# Fitting a minibinder to a RimI-like acetylase

How does a small protein hold on to a surface where oily side chains lie among charges and exposed backbone? Covering the oily parts is favorable, but polar groups that lose their water generally need new partners. This is the problem posed by our target, a ribosomal protein S18 acetylase RimI-like enzyme.

Target sequence: MKIRPYQASDWARICAIHDAARMEELQAAALPHAFLPLQVAAQREGLFDYRVQVAERDGYLAGFVADDGQELAWLYVDPASRRRGVGKALVAAVQTANPGGLSLELLEGNAAALAFYLTCGFVETGIQGGRMPGNESFAVRVHVLHWAGNTC

Starting binder, 67 residues: RKYVRWDKGEYKEDSEEVEKFQEKFAKLNEKMYKFMKEDPDDEEKYDELAEMYQELYEEYEEFLEEQ

A model of the two together, with the target as the first chain:
Amino acid sequence: MKIRPYQASDWARICAIHDAARMEELQAAALPHAFLPLQVAAQREGLFDYRVQVAERDGYLAGFVADDGQELAWLYVDPASRRRGVGKALVAAVQTANPGGLSLELLEGNAAALAFYLTCGFVETGIQGGRMPGNESFAVRVHVLHWAGNTC
Amino acid sequence: RKYVRWDKGEYKEDSEEVEKFQEKFAKLNEKMYKFMKEDPDDEEKYDELAEMYQELYEEYEEFLEEQ
Repeated sequence: MKIRPYQASDWARICAIHDAARMEELQAAALPHAFLPLQVAAQREGLFDYRVQVAERDGYLAGFVADDGQELAWLYVDPASRRRGVGKALVAAVQTANPGGLSLELLEGNAAALAFYLTCGFVETGIQGGRMPGNESFAVRVHVLHWAGNTC
Repeated sequence: RKYVRWDKGEYKEDSEEVEKFQEKFAKLNEKMYKFMKEDPDDEEKYDELAEMYQELYEEYEEFLEEQ
């Protein structure tokens, strides 16, 4: 499995990955009505203001990740590719590039994602109030997680 | 995603009009869910759905600005 930079030819595939995985994420948080497809969300949330990387196996894209050197802001794995180490490989690539540490946020109620990030070495620093991107009239609660970096 | 914003401008609580917009988004989600299940490789259909979300979101933004 190869982690590589996003290329414009990947667009249709990461839309499909995001939309399937995001719909499940929002259902788990009881917020399915807040869904926006990636074609809309990417412009509104500035996906490409981040460094975007994809996970590829034998020409098949299985996931993508986005970071800005301080936050891991986007992580989506094709639901069909779950539990095959794709998410861990994507997070590891971002961690390797940012040995000074990272923060991330995830919706309260998404217990699977919380457990996953704990296995990646993140620790929860709190729960905070926030707003749903694209539907800011919705108040949400999020777990705030921090990874301290490679300290040995 | 980034949910905790440094700019904490005032947001209105849910109103009847906001709830109506949420219902419209929920109906689009039903169409998207059906698309993902039935014909996920149809890029033209995806573009049509995304345009519907964009138009609804723009309508919602105009409503919020008028408040």

All structures and binding effects here are computed, not measured, and may be mistaken. Each design makes one replacement in the binder and is compared with the template, meaning the best design so far.

## 1. Tryptophan in place of Tyr53

Does this replacement improve on the template? No, predicted binding declines.

Tyr53, in the binder's second helix, rests against the target's Phe35 and Pro37. Tryptophan yields no reliable pose, so we can only infer that its larger ring fits this loop poorly.

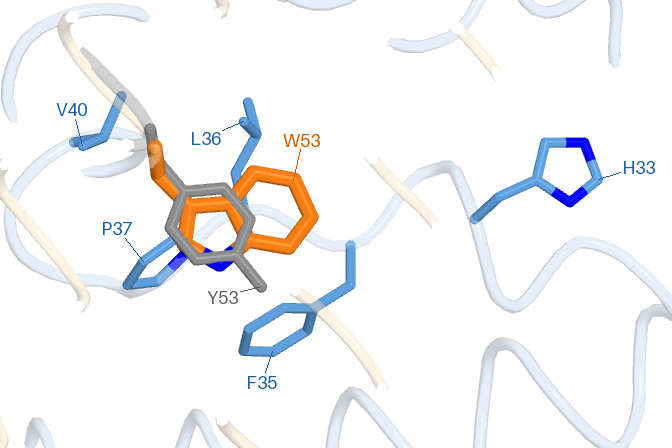
Tryptophan in place of Tyr53 near target Phe35 and Pro37, with the old side chain gray, the new one orange and target residues blue. Dashes in these pictures mark polar contacts in a single prediction; some don't hold up in repeat predictions, and the text doesn't count them.

## 2. Serine in place of Tyr46

Would this design bind more weakly or more strongly? More weakly, the prediction says.

Tyr46, also in the second helix, lies against the target's Cys15, Asp19, Pro37 and Gln39, and hydrogen-bonds to Asp19 and the Gln39 backbone. With serine, the binder's placement is uncertain. Serine keeps a hydroxyl but probably lacks the reach.

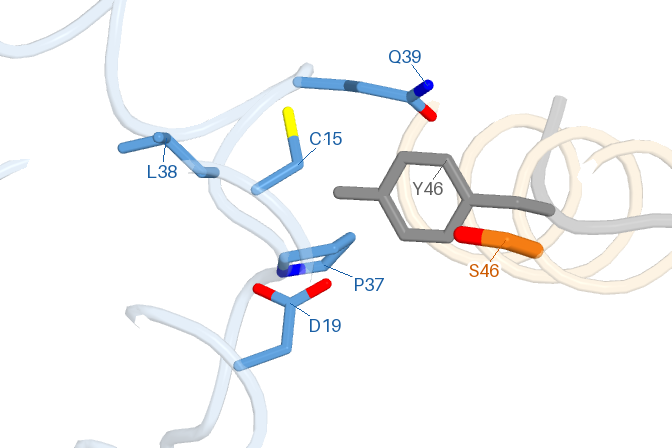
Serine in place of Tyr46, with target Cys15, Asp19, Pro37 and Gln39.

## 3. Leucine in place of Tyr3

Does this design bind less or more avidly? More avidly, as modelled.

Tyr3, in the binder's opening loop, hydrogen-bonds to the target's Arg22 and touches Leu107, Met132, Pro133, Val140 and Val142. Leucine keeps Val142 and a backbone bond to Glu105, but lies along target residues Gln128 to Arg131. The backbone pairing with Arg131 passes to binder Val4. A compact, nonpolar side chain may sit better against this glycine-rich strand. The template now includes Leu3.

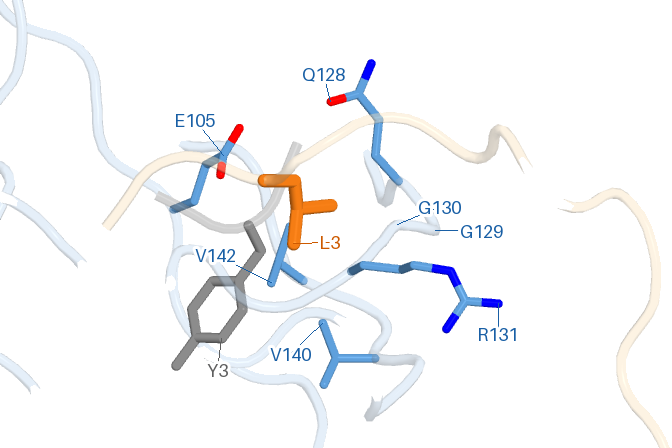
Leucine in place of Tyr3, with target Glu105, Gln128 to Arg131, and Val142.

## 4. Phenylalanine in place of Tyr57

What does this replacement do to binding? Predicted binding becomes much weaker.

From the second helix, Tyr57 touches the target's Arg44 and hydrogen-bonds to Asn135 and the backbone of Glu136 and Ser137. Phenylalanine gives no trustworthy pose, which suggests that the missing hydroxyl anchors this polar loop.

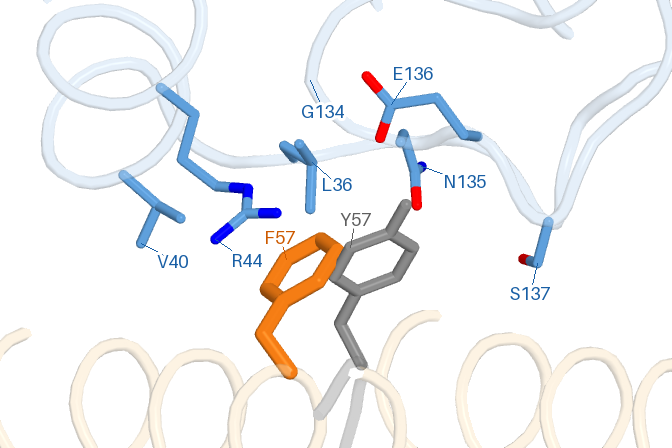
Phenylalanine in place of Tyr57, with target Arg44, Asn135, Glu136 and Ser137.

## 5. Leucine in place of Phe25

How does this change the binder's engagement? It is expected to weaken it greatly.

Phe25, in the first helix, leans on the target's His33. The leucine design has no dependable pose. A flat ring may suit histidine better, though this contact alone hardly explains so large a loss.

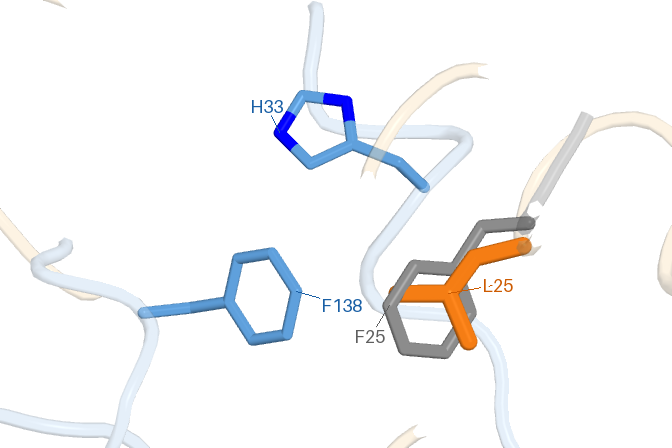
Leucine in place of Phe25, laid onto the template's pose, with target His33 and Phe138.

## 6. Arginine in place of Val4

Can I make this replacement without losing binding? Yes, predicted binding holds about steady.

Val4, in the binder's strand, touches the target's Arg131, Pro133 and Glu136. Arginine keeps the backbone pairing with Arg131 and exchanges the packing for a salt bridge to Glu136. These effects may cancel, and the template retains valine.

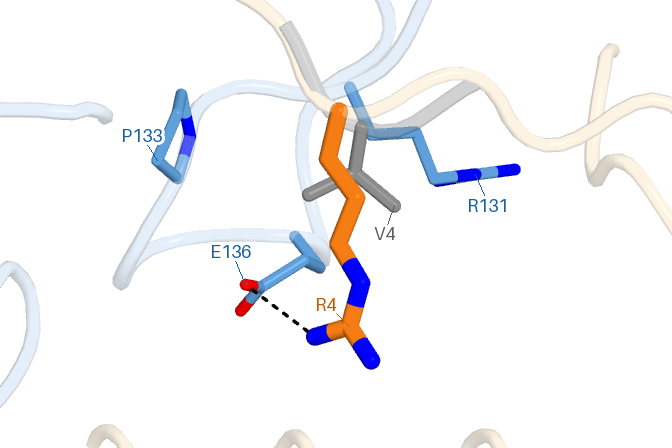
Arginine in place of Val4, with target Arg131, Pro133 and Glu136.

## 7. Methionine in place of Tyr33

Is binding better than the template's? Yes, predicted binding improves.

Tyr33, in the first helix, has no stable contact with the target. Methionine reaches the target's Met23, plausibly because its flexible, oily chain can adapt to another. Binder Tyr57 also picks up target Leu36, while binder Leu3 loses some contacts. Met33 joins the template.

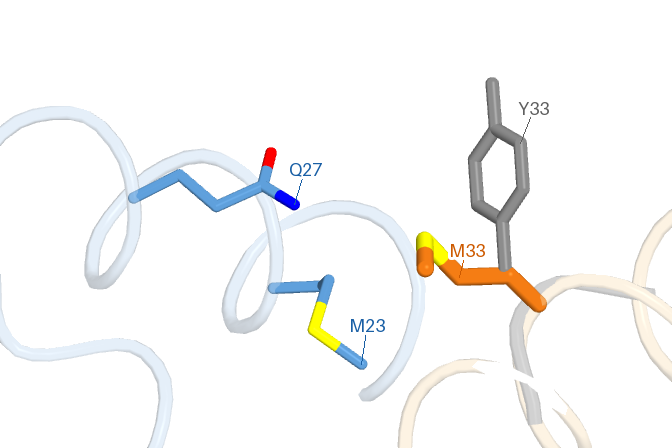
Methionine in place of Tyr33, with target Met23 and Gln27.

## 8. Asparagine in place of Leu64

Would this design bind more weakly or more strongly? Probably neither; the predictions are roughly equal.

Leu64, near the end of the second helix, touches the target's Ser137, which asparagine only grazes. That packing seems to contribute little. Leucine stays.

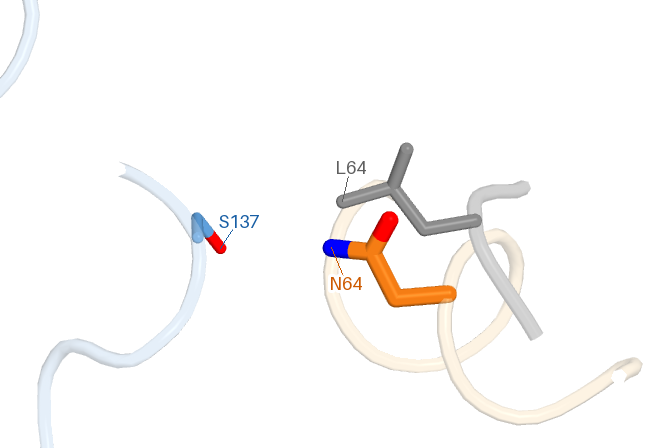
Asparagine in place of Leu64, with target Ser137.

## 9. Phenylalanine in place of Tyr46

Is this design a less or more avid binder? Far less avid, by prediction.

In this template, Tyr46 hydrogen-bonds to the target's Asp19 and the backbone of Leu38 and Gln39. Phenylalanine preserves the ring, yet no convincing pose emerges. Apparently these polar groups need the hydroxyl too.

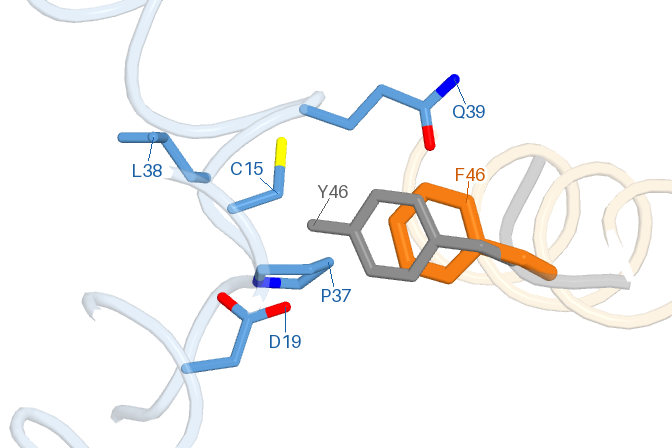
Phenylalanine in place of Tyr46, with target Asp19, Leu38 and Gln39.

## 10. Phenylalanine in place of Met32

What is the consequence for binding? It is computed to become weaker.

Met32, in the first helix, nestles against the target's Phe35 and Pro37. Phenylalanine keeps both and adds Asp19, but binder Tyr46 stops packing against Asp19 and binder Met36 loses target Ala20. The rigid ring may crowd its neighbors.

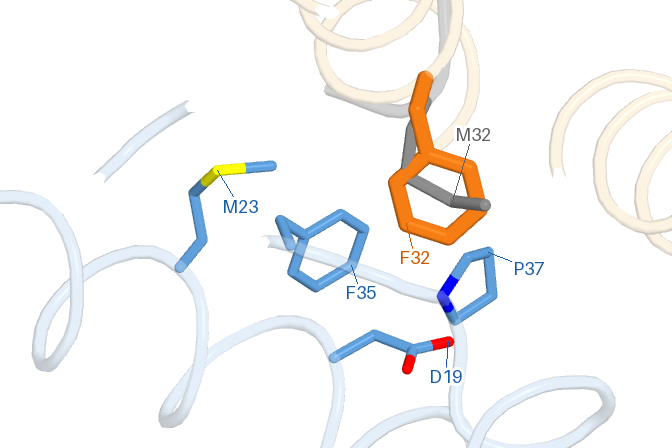
Phenylalanine in place of Met32, with target Asp19, Phe35 and Pro37.

## 11. Serine in place of Tyr46

How does this replacement affect engagement in the present template? It sharply weakens predicted engagement.

Serine hydrogen-bonds to the target's Gln39 but gives up tyrosine's packing and its bond to Asp19. Taken with design 9, this suggests that position 46 needs both ring and hydroxyl.

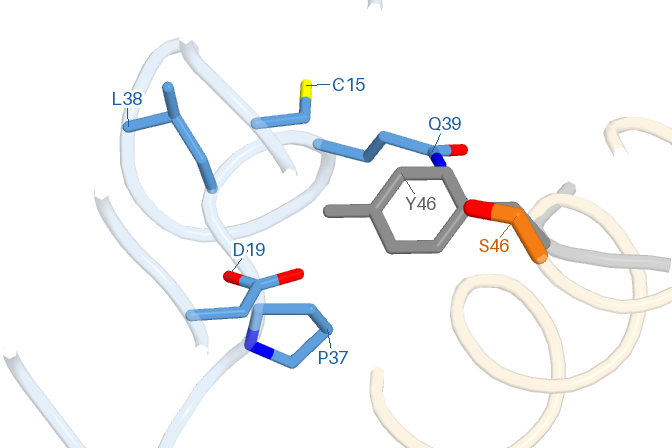
Serine in place of Tyr46, with target Cys15, Asp19, Pro37 and Gln39.

## 12. Serine in place of Tyr60

Can I order this design without worrying about binding? No, a steep drop is predicted.

Tyr60, in the second helix, covers the target's Ser137 and Phe138. The serine design cannot be placed with confidence, perhaps because so short a side chain leaves that surface uncovered.

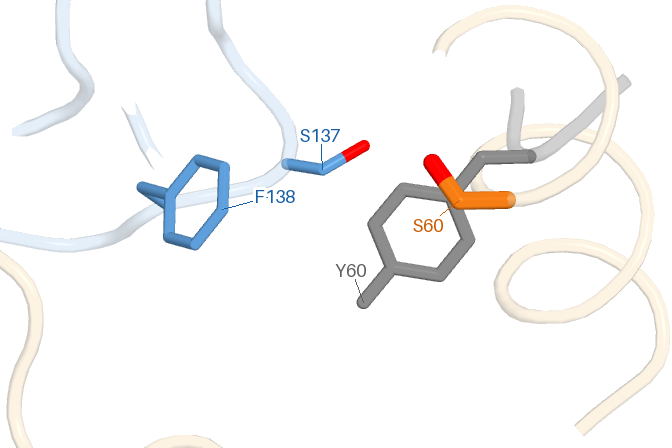
Serine in place of Tyr60, with target Ser137 and Phe138.

## 13. Threonine in place of Met32

Has binding improved over the template? No, modelled binding falls a long way.

Threonine keeps methionine's contact with the target's Phe35 but loses Pro37, and binder Tyr57 loses hydrogen bonds to the target's Asn135 loop. With threonine seemingly too short and phenylalanine too bulky, methionine's length and flexibility look well matched here.

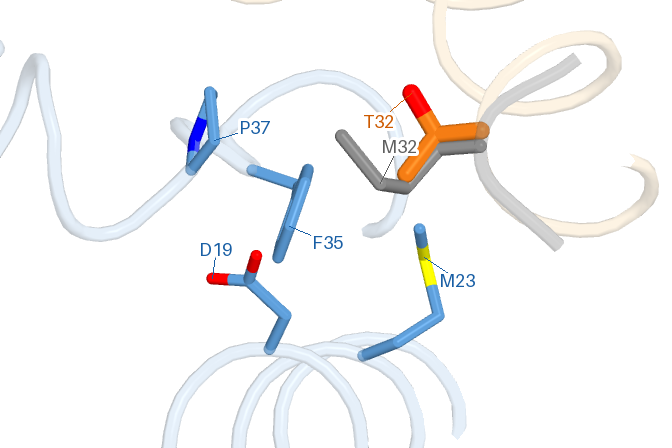
Threonine in place of Met32, with target Phe35 and Pro37.

## 14. Phenylalanine in place of Tyr57

On the present template, would this bind more weakly or more strongly? Much more weakly, the model indicates.

The ring still touches the target's Leu36, Arg44 and Asn135, but tyrosine's hydrogen bonds to Asn135, Glu136 and Ser137 vanish. Binder Gln22 and Phe25 also leave target His33. As in design 4, the hydroxyl appears to matter.

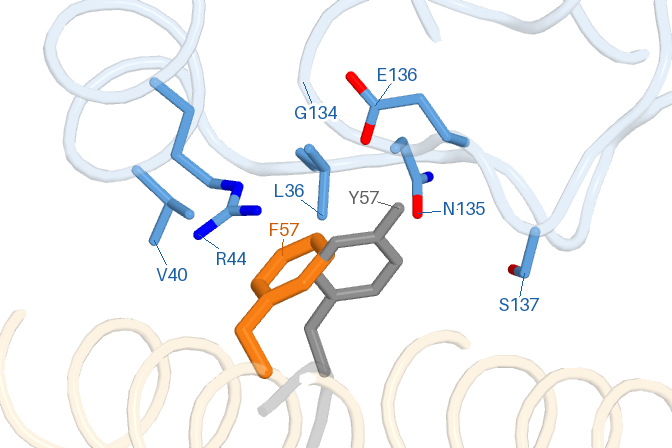
Phenylalanine in place of Tyr57, with target Leu36, Arg44 and Asn135 to Ser137.

## 15. Phenylalanine in place of Leu64

Does this design bind less or more avidly? Far less avidly, as computed.

Like leucine, phenylalanine touches the target's Ser137, but the pose shifts and binder Tyr57 loses its hydrogen bonds to Asn135 and Ser137. Since asparagine is tolerated here, bulk is the likely trouble.

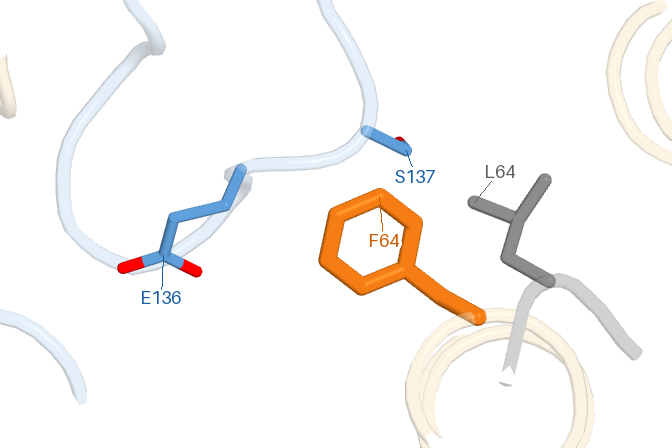
Phenylalanine in place of Leu64, with target Glu136 and Ser137.

## 16. Leucine in place of Ala26

What follows for binding? It is predicted to become stronger.

Ala26, in the first helix, scarcely reaches the target's His33. Leucine settles against both Pro32 and His33, probably filling unused space, although binder Tyr57 lets go of target Leu36. Leu26 is kept.

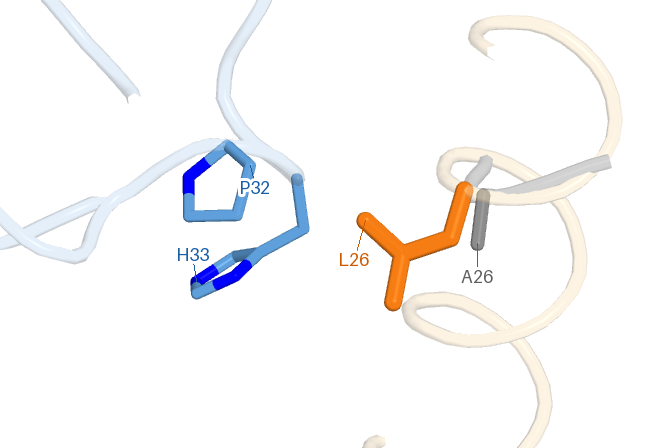
Leucine in place of Ala26, with target Pro32 and His33.

## What does this target want from a binder?

Design 16 is the best overall, combining Leu3, Met33 and Leu26. Its modelled interface is confident, and its predicted binding is far better than at the start.

Final sequence: RKLVRWDKGEYKEDSEEVEKFQEKFLKLNEKMMKFMKEDPDDEEKYDELAEMYQELYEEYEEFLEEQ

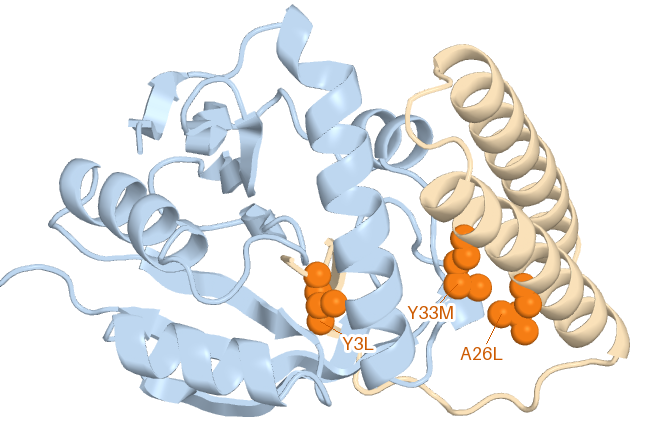
The final complex, with the target pale blue, the binder pale orange and the side chains that differ from the start as orange spheres.

The predictions favor tyrosine at binder positions 46 and 57, where a ring packs and a hydroxyl meets polar groups around the target's Asp19 and Asn135. They also favor keeping the aromatic Phe25, Tyr53 and Tyr60, along with the flexible Met32.

Modelled gains come from nonpolar side chains of moderate size: binder Leu3 along the target's glycine-rich strand, Leu26 against its Pro32 and His33, and Met33 against its Met23. Binder position 4 accepts arginine, and position 64 accepts asparagine.

The predictions argue against removing the anchoring hydroxyls, shrinking binder residues 25, 32, 46 or 60, and putting bulkier rings at 32, 53 or 64.